# Designing a minibinder for bacterial methionine–tRNA ligase

Target, methionine–tRNA ligase: MADPISYDDFAKIELRVAKVLEARPHPNADKLLLLQVDVGDETKQIVAGIRPHYQPEELVGKLIVVVNNLAPAMLRGEASNGMLLAASSGDKVILLSPSDPDCAPGSRVK

Starting binder: MSLEELLKLVIEALLKLAKEFAKRNDFITARRIEYMIEPEKTLEIARIGLLDAREYLKSIKNTYLKKLIEEAIKIIEEAIKAVEEQMKKE

Backbone model:
């Protein structure tokens, strides 16, 4: 069981609802997808290890939850400017979405 | 040590690091390290992946895993040198 954290630690994480605009296989990695996501005030690329679990075409238009202020990284030649959240349930990797599809891209998750 | 053996050591070092971060509930760092683990396809792709992994590991600050990170970086730097030497032969 993880130790408790302070609210100040939690508050450092900027969580947003984002809309997947485009999804493509990573050219240099078998397990990664390149997602172009609308985070409300910009579109940006996120690299995600969900390729074994999701076909690119099923992701377009999907609302997801992202860590918007994760420091950027280069992942096998592609920039990743955030990280999506997913639940691990058995062998499944399951994306998180708002229960109401009318949730606007860029909405803050608190 | 052969290039193939060095690349295998890189994968083992990254897997060990990802496991250690996950044990300490730093799943974001563990996941980013895991995203860097792939069978190598070409020397050019291997070089890019190794350089990106090195820079990411260097960016990790304020961790109790500093020694393990430094060890992984050393192996990655040896692998980069070996890849670049092999690329000169081709």
């Amino acid at each position: 069981m993880a130790d408790p954290i302070s609210y100040d630690d939690f508050a450092k994480i900027e969580l947003r609802v984002a809309k997947v605009l485009e999804a493509r296989p990573h050219p240099n990695a078998d397990k990664l997808l390149l997602l172009q996501v609308d985070v409300g005030d910009e579109t940006k690329q996120i690299v995600a290890g969900i390729r074994p679990h999701y076909q690119p075409e099923e992701l377009v238009g999907k609302l997801i939850v992202v860590v918007n202020n994760l420091a950027p990284a280069m992942l096998r030649g592609e920039a990743s400017n955030g990280m999506l959240l997913a639940a691990s349930s058995g062998d499944k990797v399951i994306l998180l979405s708002p229960s109401d599809p009318d949730c606007a891209p860029g909405s803050r998750v608190k | 040590m052969s290039l193939e053996e060095l690349l295998k050591l890189v994968i083992e070092a990254l897997l060990k690091l990802a496991k250690e971060f996950a044990k300490r509930n730093d799943f974001i760092t563990a996941r980013r390290i895991e995203y860097m683990i792939e069978p190598e396809k070409t020397l050019e792709i291997a070089r890019i992946g190794l350089l990106d992994a090195r820079e990411y590991l260097k960016s990790i600050k304020n961790t109790y895993l500093k020694k393990l990170i430094e060890e992984a970086i050393k192996i990655i730097e040896e692998a980069i040198k070996a890849v670049e030497e092999q690329m000169k032969k081709e």

All structures and binding outcomes here are computational predictions, not measurements.

## Trial 1

Would one expect the R32N variant to bind less well than the starting design? Yes, it is predicted to bind less well.

In binder helix 2, Arg32 lies against target Leu70, Ala73 and Met83 and hydrogen-bonds to the backbone of Ala71 and Ser80. The shorter, polar asparagine reaches only target Leu75, and some contacts elsewhere disappear. Lost packing may explain the decline, and the edit is dropped.

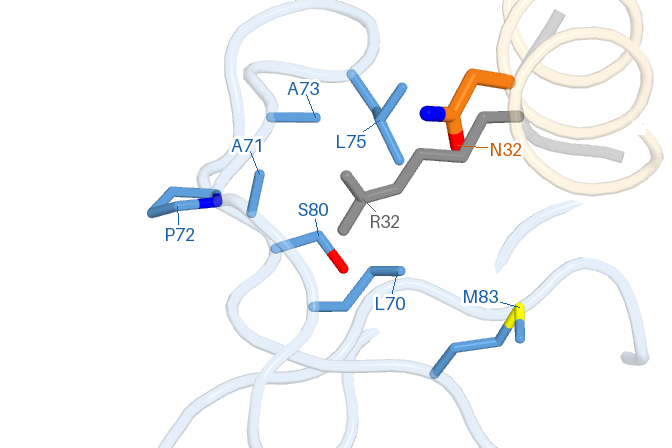
R32N near target Leu70, Leu75 and Met83, with the old side chain gray, the new one orange and target residues blue. Throughout, dashed lines are the polar contacts of just the one model drawn; the text follows the consensus of the predictions, so the two can differ.

## Trial 2

If D52A were made, would you predict a stronger or weaker binder? Much weaker.

Asp52, in binder helix 3, touches target Met74 and hydrogen-bonds to the backbone of Arg76 and Gly77. Alanine's side chain cannot form these bonds, which probably anchor the helix. No reliable binding arrangement emerges, and Asp52 stays.

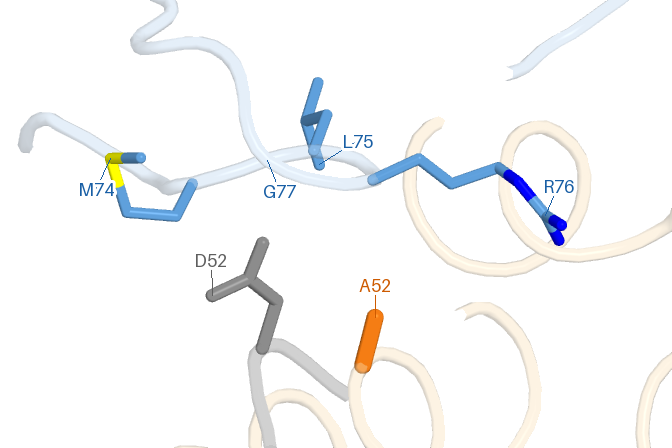
D52A beside target Met74, Arg76 and Gly77.

## Trial 3

Is predicted binding better after R32W/I48Y, or not? No, it is far worse.

Binder Arg32 gives up its backbone-bonding guanidinium, while Ile48, in helix 3 against target Arg76, becomes bulkier. The rings may crowd the interface, but the variant's placement is too uncertain to tell. Neither edit is kept.

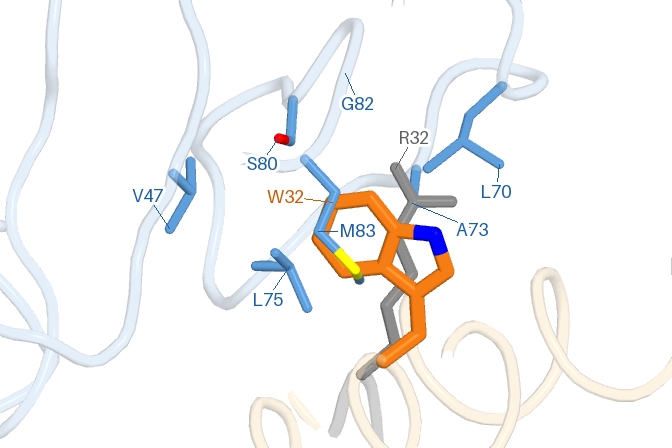
R32W among target Leu70, Ala73 and Met83.

## Trial 4

Would one expect I28Y/E38D to weaken binding? Yes, predicted binding is much weaker.

Binder Ile28, in helix 2, rests on target Leu70 and Met83. The binder's loop residue Glu38 hydrogen-bonds to the backbone of target Asp30 and Lys31. Tyrosine may be too large or aspartate too short, though no dependable complex shows which. Both are discarded.

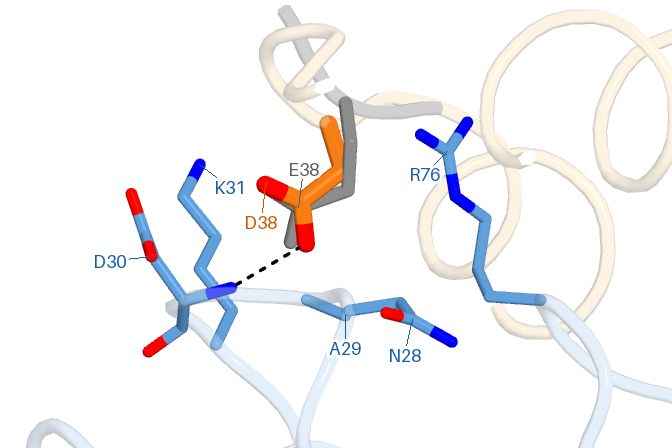
E38D near target Asp30, Lys31 and Arg76.

## Trial 5

With R31Q/E77D, would you predict a stronger or weaker binder? Neither; it is comparable to before.

In binder helix 2, glutamine preserves Arg31's contact with target Met83 but loses its hydrogen bond to the Leu84 backbone, suggesting that bond is dispensable. Binder position 77, in helix 4, has no lasting target contact either way. The pair is not adopted.

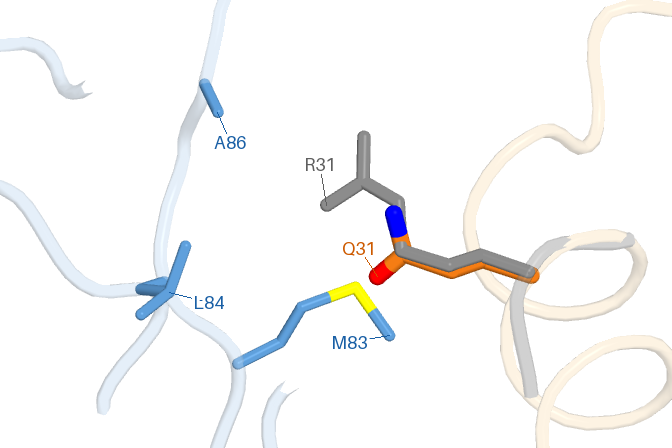
R31Q beside target Met83 and Leu84.

## Trial 6

Is predicted binding better after N25I/R31P? No, it is much worse.

Binder Asn25 sits in a loop touching target Ala2. Proline in place of binder Arg31 may distort helix 2 where it meets target Met83, but neither edit is tested alone. The variant cannot be placed reliably and is set aside.

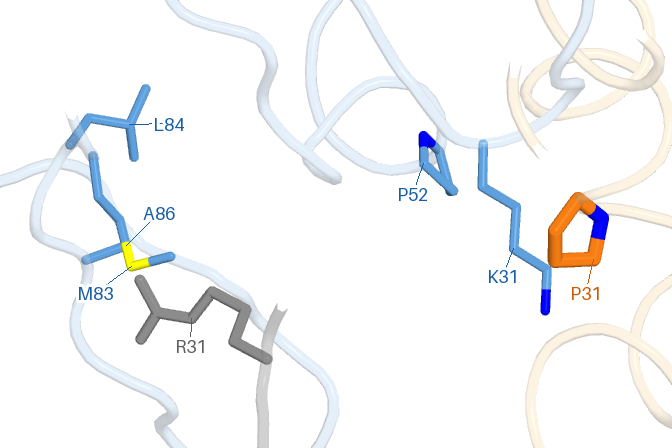
R31P overlaid on the earlier design's pose, near target Met83 and Leu84.

## Trial 7

Would one expect poorer binding from I28M/E38W? Yes, far poorer binding is predicted.

Methionine replaces branched binder Ile28 with a more flexible chain, while tryptophan removes the Glu38 carboxylate that bonds to the target backbone. Losing those bonds is a plausible cause, although the edits are not separated and the resulting contacts are uncertain. Neither is retained.

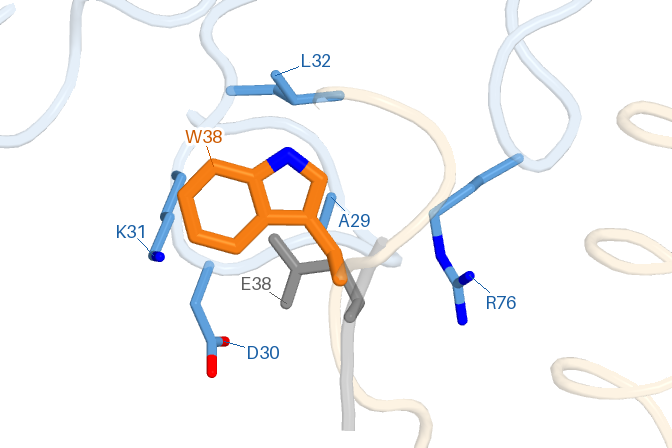
E38W superimposed on the earlier design's pose, near target Asp30, Lys31 and Arg76.

## Trial 8

If R32Q/D52P were made, would you predict a stronger or weaker binder? Far weaker.

Binder Arg32 and Asp52 both hydrogen-bond to the target backbone. Glutamine has less reach than arginine, and proline removes the carboxylate and may kink helix 3. Either could explain why no convincing complex is found, and both are dropped.

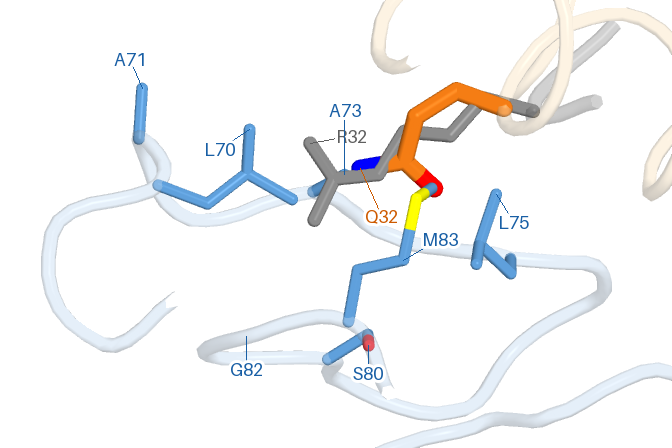
R32Q near target Ala71, Ser80 and Met83.

## Trial 9

Is predicted binding better after I28L/I45F, or not? No, it is worse.

Binder Leu28 keeps target Leu70 but exchanges Met83 for Val67. In binder helix 3, Phe45 touches target Asn28 as isoleucine does. Binder Arg32 also loses target Met83, and Arg31 its backbone bond. Reduced coverage of Met83 may be responsible, and the starting design remains the best design so far.

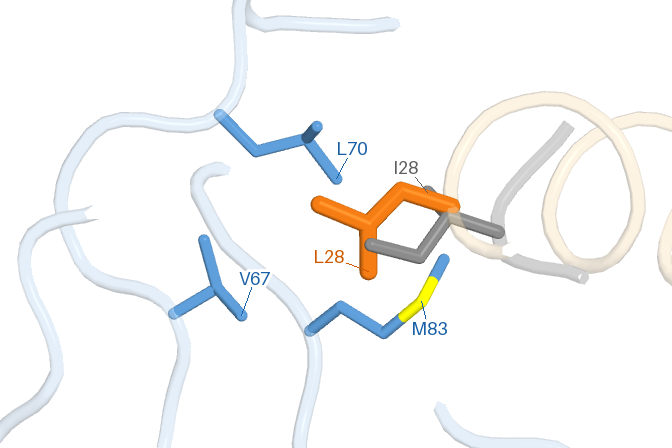
I28L among target Val67, Leu70 and Met83.

## Trial 10

Would one expect the I45Q/I48E variant to bind less well than the best design so far? No, comparable binding is expected.

Both new polar side chains in binder helix 3 hydrogen-bond to target Asn28. Position 48 shifts its packing from target Arg76 to Gly77, and binder Glu38 loses its bond to target Lys31. Gains and losses seem to cancel, and the isoleucines stay.

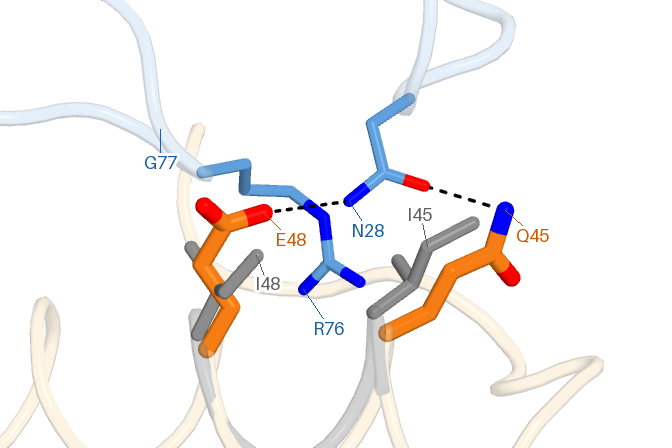
I45Q/I48E near target Asn28, Arg76 and Gly77.

## Trial 11

With R31Q/Y35M, would you predict a stronger or weaker binder? Stronger.

Tyr35, in binder helix 2, sits among target Leu32, Ala48, Gly49 and Leu75, hydrogen-bonding to the Gly49 backbone. Methionine trades Gly49 for Val47, and its flexible, nonpolar chain may fit this hydrophobic patch better. Binder Gln31 again keeps target Met83 without the Leu84 bond. Trial 5 points toward Y35M as the source of the gain, without strictly isolating it. Both edits carry forward.

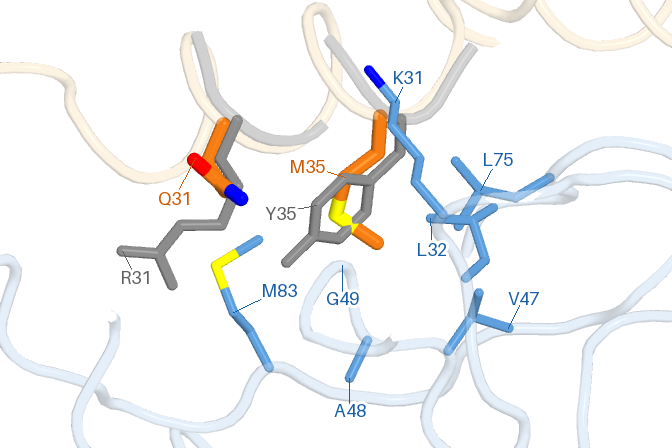
R31Q/Y35M among target Leu32, Val47, Leu75 and Met83.

## Trial 12

Is predicted binding better after E34L/D52M? No, it is far worse than for the best design so far.

Glu34, in binder helix 2, has no stable target contact, so suspicion falls on losing Asp52's hydrogen bonds, which methionine cannot reproduce. The variant's position is uncertain, and both edits are discarded.

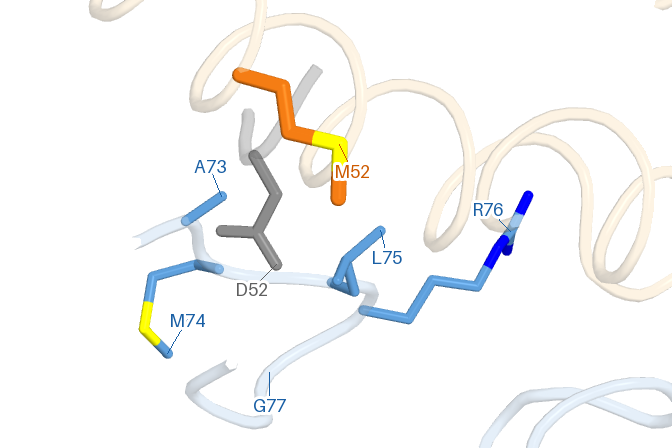
D52M overlaid on the earlier design's pose, beside target Met74, Arg76 and Gly77.

## Trial 13

Would one expect the E38N variant to bind less well than the best design so far? Yes, its predicted binding is weaker.

Asparagine removes binder Glu38's negative charge near target Asp30, which might seem helpful. However, it keeps only the Asp30 backbone bond, losing the bond to target Lys31 and packing against both residues. Glutamate's reach and bonding apparently outweigh the repulsion, so it stays.

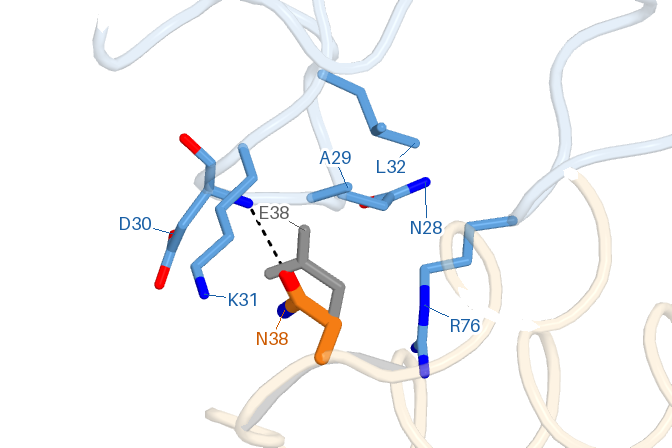
E38N beside target Asp30, Lys31 and Arg76.

## Trial 14

If E40P were made, would you predict a stronger or weaker binder? Stronger.

Binder loop position 40 only grazes target Arg76, before and after. Elsewhere, binder Met35 loses target Val47, while binder Met36 loses a backbone hydrogen bond to Arg76 and Glu38 stops packing against it. These contacts do not explain the gain; proline may stiffen the loop favorably. The edit is kept.

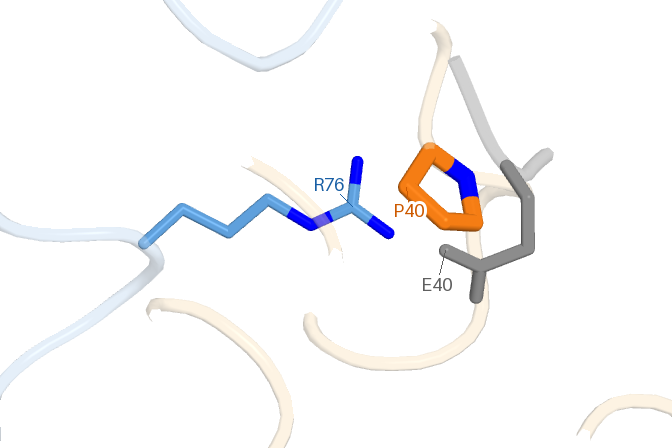
E40P near target Arg76.

## Trial 15

Is predicted binding better after R32I/E34Y, or not? Better, yes.

Binder Ile32 retains target Met83 but gives up arginine's contacts with Leu70 and Ala73 and its bond to the Ala71 backbone. Binder position 34 still makes no persistent contact. No new contact accounts for the gain; a compact hydrophobic residue may suit Met83, but tyrosine could also contribute. Both edits carry forward.

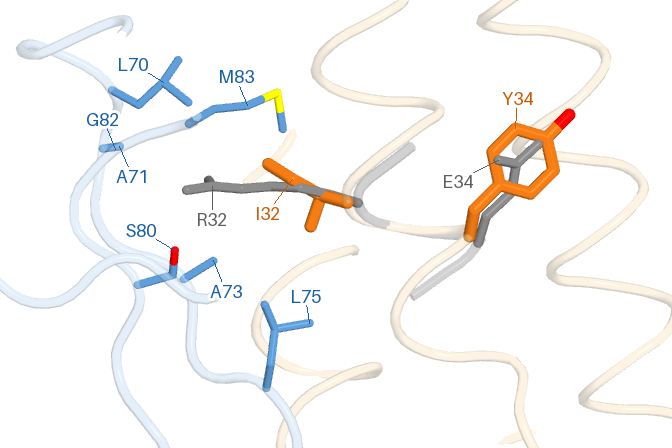
R32I/E34Y with target Leu70, Ala71, Ala73 and Met83.

## Trial 16

Would one expect K16N/K88A to weaken binding? No, similar binding is expected.

These binder positions, in helices 1 and 4, do not consistently meet the target before or after, which probably explains the indifference. Neither edit is adopted.

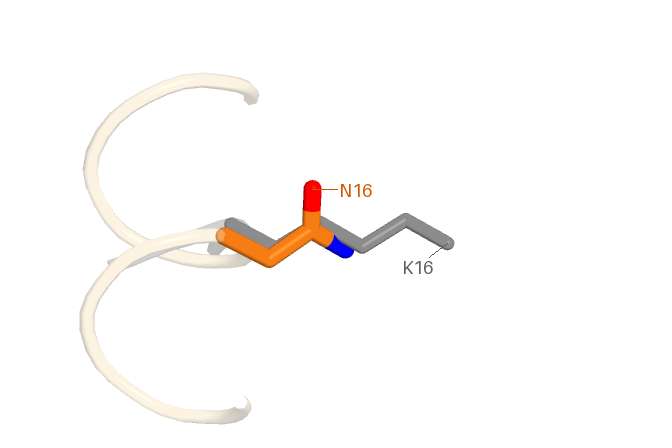
K16N, with no target residue close enough to draw.

## What the target wants from a binder

The best design overall carries R31Q/R32I/E34Y/Y35M/E40P. It has a confidently modelled interface and is predicted to bind far better than the starting design.

Final binder: MSLEELLKLVIEALLKLAKEFAKRNDFITAQIIYMMIEPPKTLEIARIGLLDAREYLKSIKNTYLKKLIEEAIKIIEEAIKAVEEQMKKE

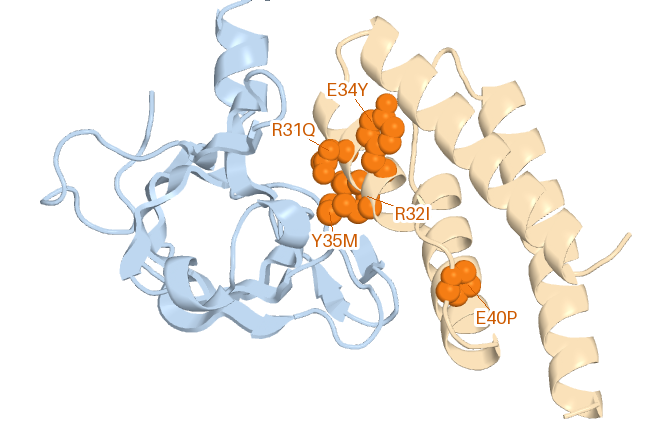
The final complex, with the target pale blue, the binder pale orange and side chains changed from the start as orange spheres.

The predictions favor nonpolar packing from binder helix 2: Ile28 and Ile32 against target Met83, Met35 among target Leu32, Ala48, Gly49 and Leu75, and Met36 against Leu75. Glutamine suffices at binder position 31, and proline is favored at loop position 40.

They also favor two acidic binder residues that grip the target backbone: Glu38 at target Asp30 and Lys31, and Asp52 at target Arg76 and Gly77. Salt bridges join binder Glu38 to target Arg76 and binder Lys41 to target Asp30. Binder positions 45 and 48 tolerate a polar pair.

The predictions argue against replacing either acidic anchor, putting asparagine at position 32 or reducing contact with target Met83. Prolines within the interface helices and aromatic rings at binder positions 28, 32, 45 and 48 also look unfavorable, though these appear only in paired edits.